# A nanobody against a Flavobacteriaceae HTH LytTR-type domain

The starting design is a 114-residue nanobody (VHH) directed at an HTH LytTR-type domain-containing protein from Flavobacteriaceae. Every structure and effect described here is a prediction, with no binding measurements behind it.

Target sequence: MTISGKNKSETLKIFESDFVFAKAQQNYVDVYYKTEIGIEQKTFRNTLSNIMKQLPKAWQVHRSYLVNLDYLTSLEGNARKRFMRISETEETIPISQVYYEALHKRLSN

Starting nanobody: QVQLVESGGGLVQVGGSLRLSCVVSGSIFDHSAMGWYRQAPGKRREMVADILVAGRTTYAGSVKGRFTISRDNAKKTSYLQMNNVKPEDTGVYYCRLYPSDGYWGQGTQVTVSS

Numbering runs sequentially along each chain and follows no antibody scheme. The nanobody lies along the target's L72–E76 stretch, most of which is a strand. Binder H31 and A33 in CDR1 and V53 in CDR2 form backbone-to-backbone hydrogen bonds with target L75, T73 and L72, respectively. Binder L52 and R56 in CDR2 flank target Y71, and P99 in CDR3 rests against target S74 and E76. Each mutant is built from the current lead, the best design so far, and compared with it.

## The three CDRs along the target strand

The P99S mutant's predicted engagement with the target remains about steady. Proline lies against target S74 and E76, whereas serine only grazes them. The neighboring binder S100 gains hydrogen bonds to E76, which may offset the lost packing. The replacement is not kept.

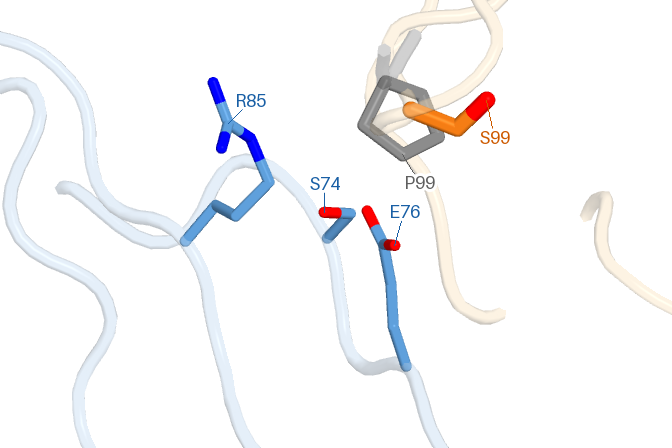
P99S near target S74, E76 and R85, with the old side chain in gray, the new one in orange and target residues in blue. These views use one predicted model apiece and draw its polar contacts as dashes; the description keeps to bonds found in a majority of the models.

Introduced into the current lead, V53I produces a large loss in predicted binding. Valine bonds through its backbone to target L72 and fits against L72 and T73. The isoleucine mutant cannot be placed reliably on the target. One inference is that a site held so close by backbone pairing has no room for an extra carbon.

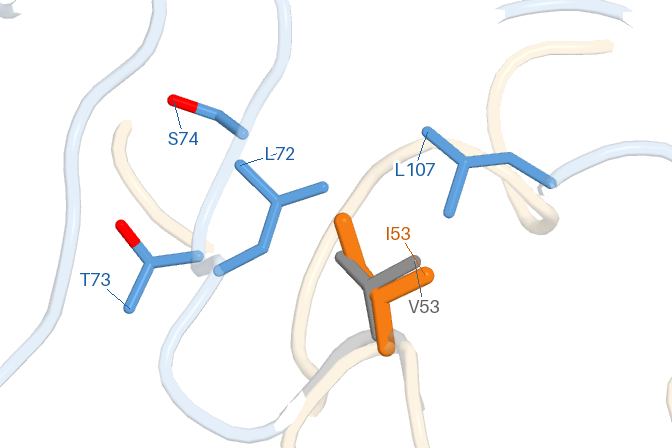
V53I with target L72, T73, S74 and L107.

The D30L and L52F double mutant shows essentially unchanged predicted binding. In CDR1, D30 only brushes target L107, and leucine makes no lasting contact. F52 preserves leucine's contacts with target Y71 and T73 and adds S87. Binder V53 and A54 gain packing with target L107 and L69, while R56 loses its hydrogen bond to Y71. The pair is tolerated but not kept.

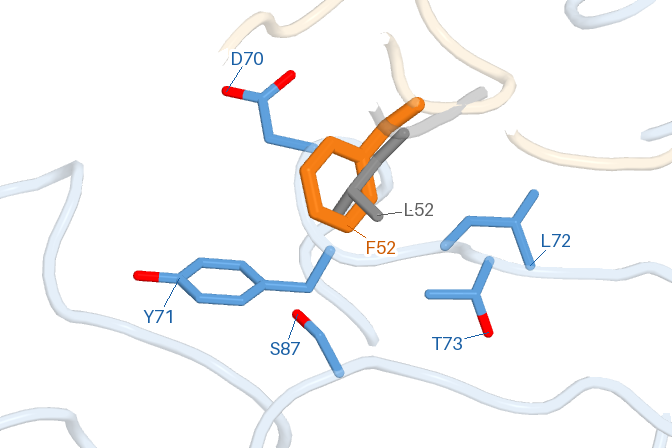
L52F with target D70, Y71, L72, T73 and S87.

For A33N, the computed result is much weaker binding. Alanine pairs its backbone with target T73 and sets its methyl group against the same residue. With asparagine, no dependable binding arrangement emerges. A larger, polar side chain probably crowds the paired backbones.

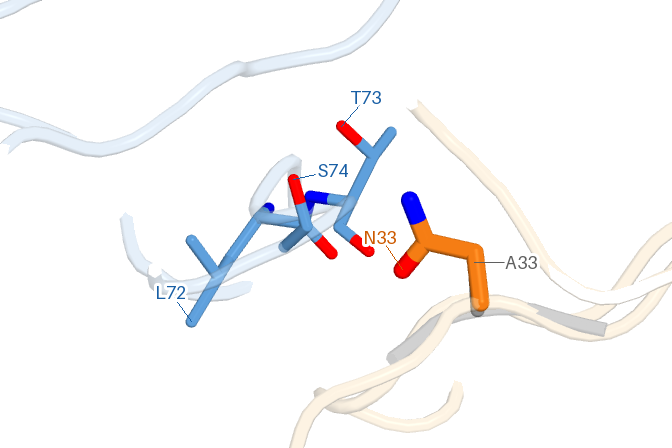
A33N laid onto the earlier design's pose, with target L72, T73 and S74.

The R56K replacement is predicted to be neutral for binding. Arginine lies against target D70 and Y71 and hydrogen bonds to Y71, despite the nearby positive charge of target K34. Lysine gives up those contacts and remains close to K34. Arginine stays, although its contacts apparently contribute little.

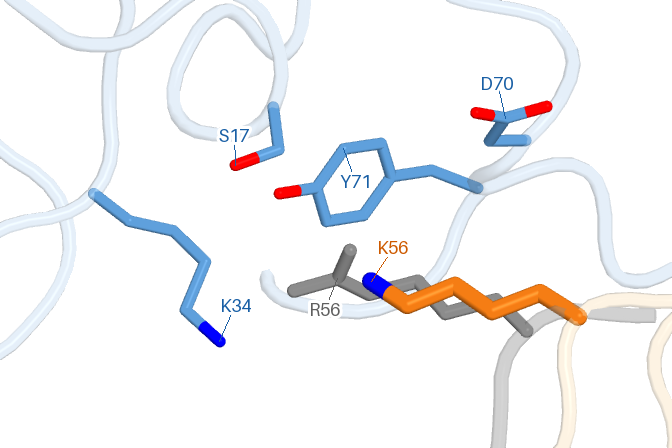
R56K with target S17, K34, D70 and Y71.

With Y98R in CDR3, engagement with the target likely holds steady. Tyrosine only skims target T73, and arginine skims T73 and S74. Such slight contact plausibly explains why the change in chemistry matters so little. The starting design remains the current lead.

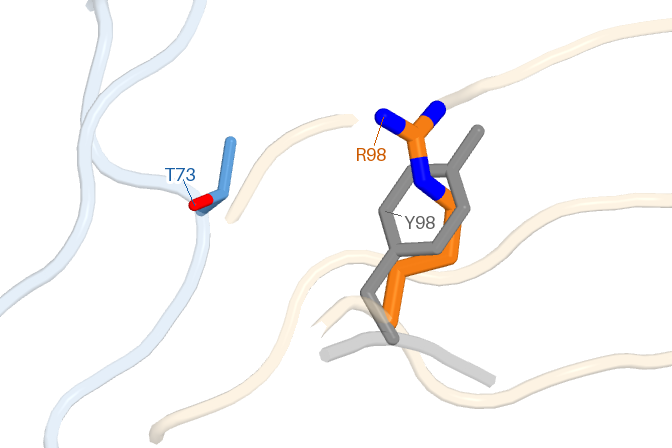
Y98R beside target T73.

## CDR1 and CDR2 at the C-terminal helix

Together, H31Y and A54L produce a gain in predicted binding. H31 lies against target L75 and L107. Tyrosine retains the backbone bond to L75, contacts H104 and L107, and hydrogen bonds to S108. A54 makes only glancing contact with target L69 and D70, whereas leucine settles against L69, R106 and L107.

Both larger side chains reach further onto the target's C-terminal helix, and the added nonpolar contact may underlie the gain. This comparison cannot divide the credit between them. Both replacements enter the current lead.

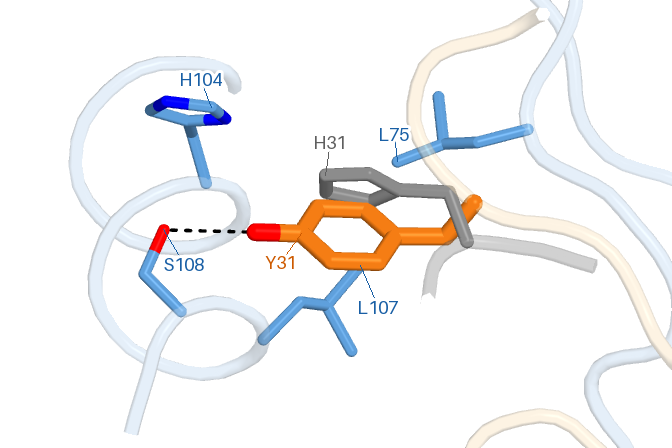
H31Y with target L75, H104, L107 and S108.

The L54H mutant shows far poorer predicted binding. Leucine bridges target L69, R106 and L107, and histidine leaves the complex without a trustworthy pose. A rigid, polar ring seems ill suited to a patch formed by two leucines and an arginine.

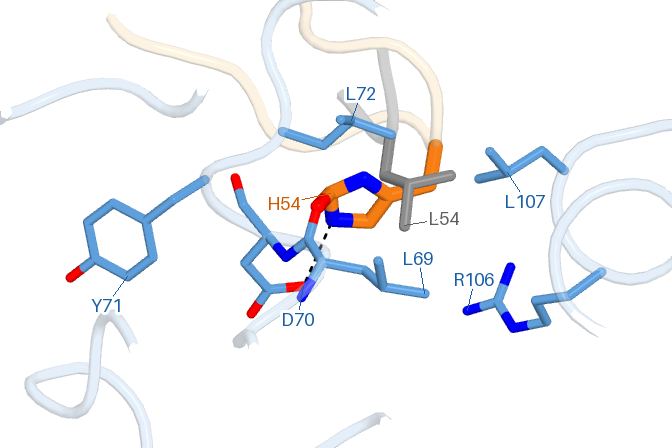
L54H with target L69, D70, Y71, L72, R106 and L107.

## CDR2 beside target Y71 and T73

Computed binding for L52G is much weaker. Leucine covers target Y71 and T73, while glycine merely grazes L72. Binder V53 also loses its backbone bond to L72, and P99 shifts its contact from target E76 to R85. These changes suggest that the side chain at 52 helps seat the whole nanobody.

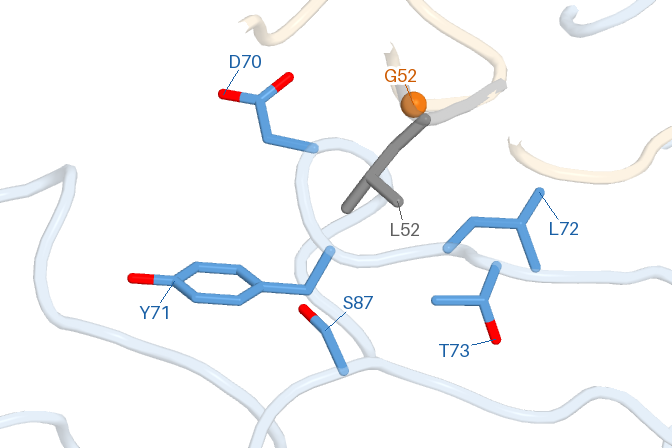
L52G with target D70, Y71, L72, T73 and S87.

The L52R replacement is predicted to be strongly destabilizing for binding. Arginine still contacts target Y71 and reaches S87, forming a hydrogen bond there, but neither it nor binder V53 now lies against T73. Since F52 is tolerated in the earlier double mutant, size alone is an unlikely cause. The position appears to need hydrophobic bulk without charge.

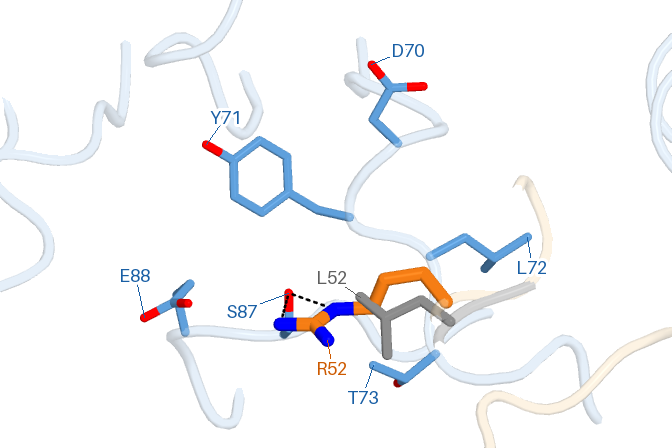
L52R with target D70, Y71, L72, T73, S87 and E88.

## Binder positions 31, 52 and 54 between strand and helix

The Y31L mutant's engagement with the target likely fades. Leucine keeps the backbone bond to target L75 and the contact with L107, but loses tyrosine's packing with H104 and hydrogen bond to S108. A purely aliphatic side chain seems unable to use this polar part of the helix.

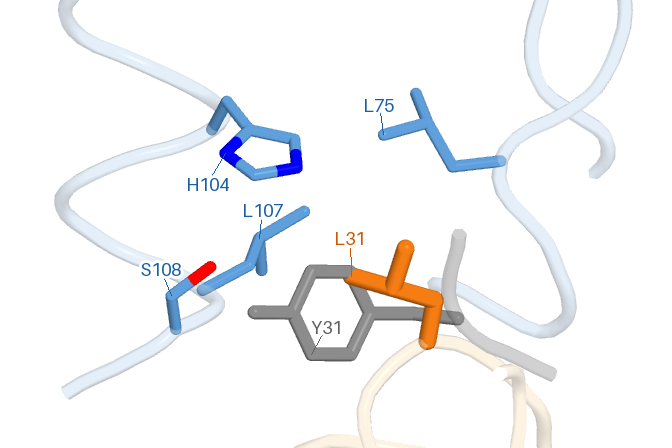
Y31L with target L75, H104, L107 and S108.

Introduced together, Y31F and L52S produce a large loss in predicted binding. F31 retains the backbone bond to target L75 and lies against H104, L107 and S108, but has no hydroxyl to bond with S108. S52 gives up Y71 and T73 and only brushes D70 and L72. Binder V53 loses its bond to L72 and its contact with T73, and P99 leaves E76. The resemblance to L52G points toward the serine, though neither replacement is tested alone.

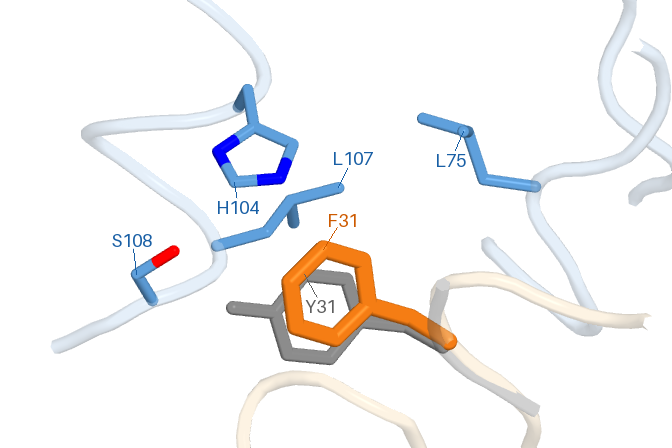
Y31F with target L75, H104, L107 and S108.

The L54E mutant shows far poorer predicted binding. Leucine's fit against target L69, R106 and L107 gives way to a complex with no reliable arrangement. Although R106 offers a positive charge, placing a carboxylate against two leucines is probably too costly.

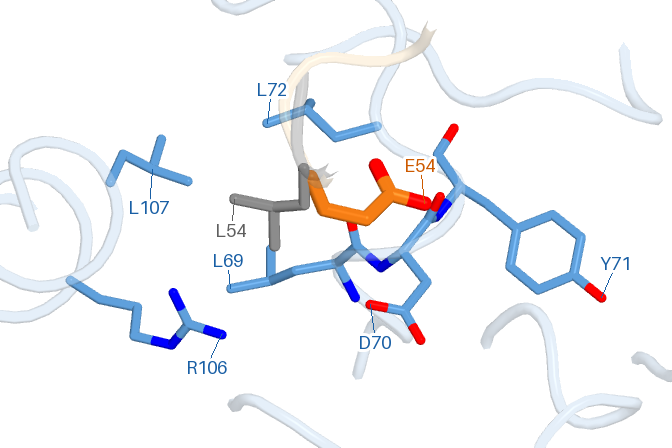
L54E laid onto the earlier design's pose, with target L69, D70, Y71, L72, R106 and L107.

For Y31Q, computed binding is about the same. Glutamine retains the backbone bond to target L75. It trades tyrosine's contacts with H104, L107 and S108 for packing against L75 and a hydrogen bond to H104. Taken with Y31L, this suggests that a hydrogen bond to the helix matters more than an aromatic ring. Y31 stays in the current lead.

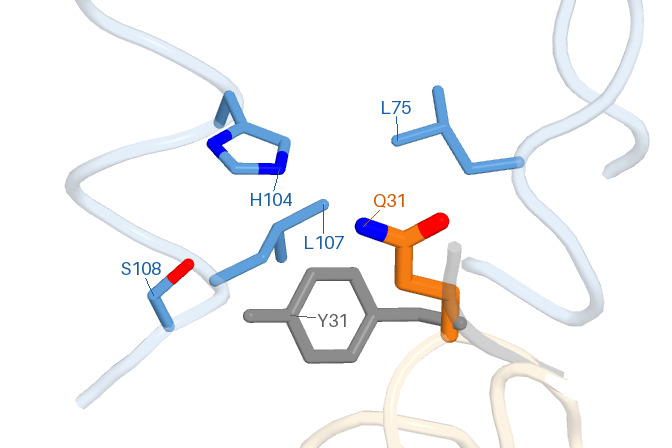
Y31Q with target L75, H104, L107 and S108.

The L54G replacement is predicted to be strongly destabilizing for binding. It removes the side chain that spans target L69, R106 and L107, and the nanobody can no longer be positioned with confidence. The starting design does bind in the model with only alanine here, so added loop flexibility may compound the lost packing.

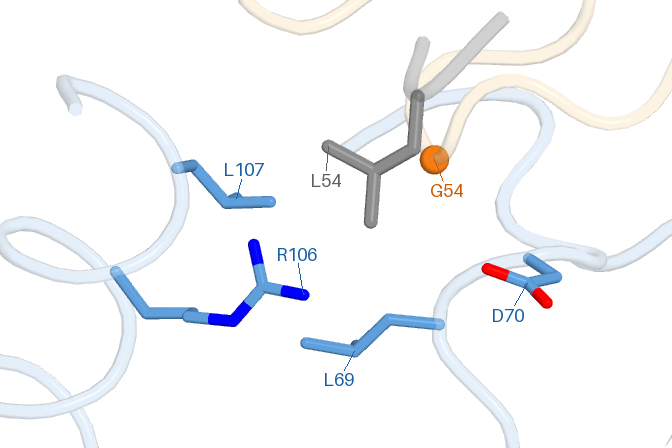
L54G with target L69, D70, R106 and L107.

## CDR1 and CDR3 around target S108 and L75

With D30R, engagement with the target likely intensifies. Aspartate has no persistent target contact in the current lead, whereas arginine hydrogen bonds to the backbone of target S108. Its long, positively charged side chain plausibly suits the exposed carbonyls at the helix's C-terminal end, which neither aspartate nor leucine can donate a side-chain bond to. R30 joins the current lead.

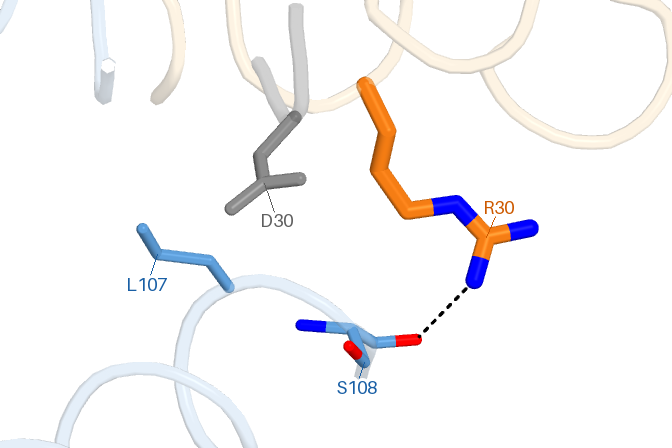
D30R with target L107 and S108, the old binder laid onto the new pose.

Combined in the current lead, Y31N and A33L produce a large loss in predicted binding. Beforehand, Y31 contacts target L75, H104 and L107 and hydrogen bonds to H104 and S108, while A33 sits against T73. Both also pair with the target backbone. The double mutant has no credible pose. Crowding at 33 would agree with A33N, but the shorter asparagine at 31 may also contribute.

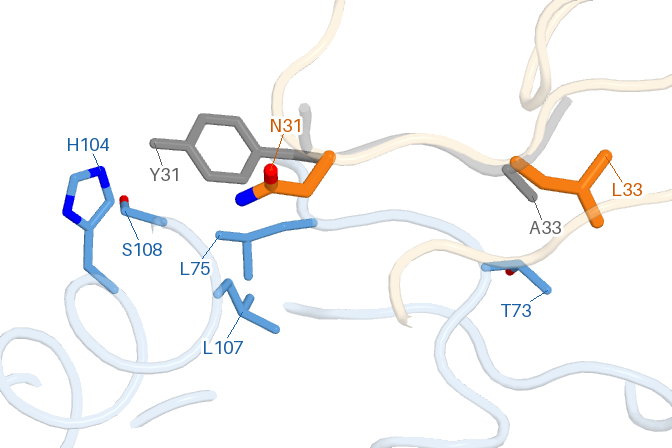
Y31N and A33L with target T73, L75, H104, L107 and S108.

The P99R mutant shows better predicted binding. Arginine keeps proline's contact with target E76 and adds a hydrogen bond to the backbone of L75. Binder S100 gains a backbone bond to E76, R30 settles against S108 and Y98 against T73, while L52 loses its T73 contact. S100 also bonds to E76 in the neutral P99S mutant, so the gain more likely comes from arginine's own reach, perhaps aided by E76's negative charge. R99 is kept.

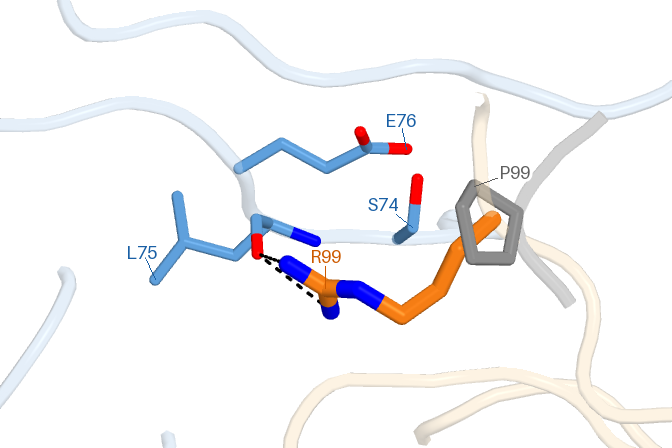
P99R with target S74, L75 and E76.

## The complete interface

The best design overall carries D30R, H31Y, A54L and P99R. Its predicted binding is far better than that of the starting design, and its interface is modelled with confidence.

Final nanobody: QVQLVESGGGLVQVGGSLRLSCVVSGSIFRYSAMGWYRQAPGKRREMVADILVLGRTTYAGSVKGRFTISRDNAKKTSYLQMNNVKPEDTGVYYCRLYRSDGYWGQGTQVTVSS

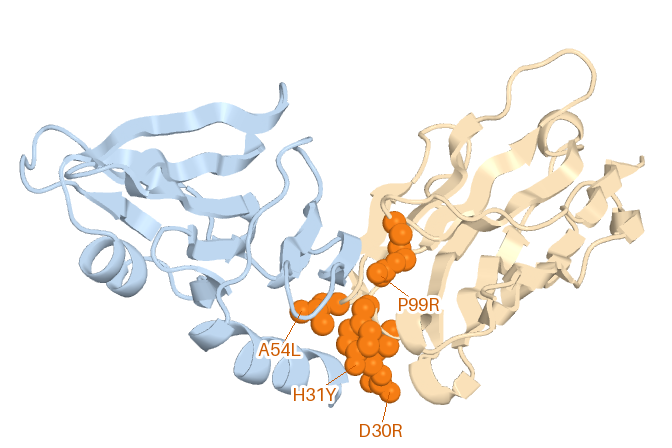
The final complex, with the target in pale blue, the binder in pale orange and side chains that differ from the start as orange spheres.

The predictions favor a binder that preserves backbone pairing from positions 31, 33 and 53 to target L75, T73 and L72. Within this close fit, they favor alanine at 33 and valine at 53, and disfavor the larger residues tried. Position 52 calls for a substantial hydrophobic side chain against target Y71, and position 54 for leucine against L69 and L107. Glycine or charge at either position is best avoided, as is histidine at 54 and probably serine at 52.

At 31, the predictions favor tyrosine or glutamine, which can hydrogen bond to target H104 or S108, over leucine. At the edges of the interface, they favor arginines at 30 and 99 that reach the target backbone at S108 and L75. Positions 56 and 98 appear more permissive, though each is tested with only one replacement.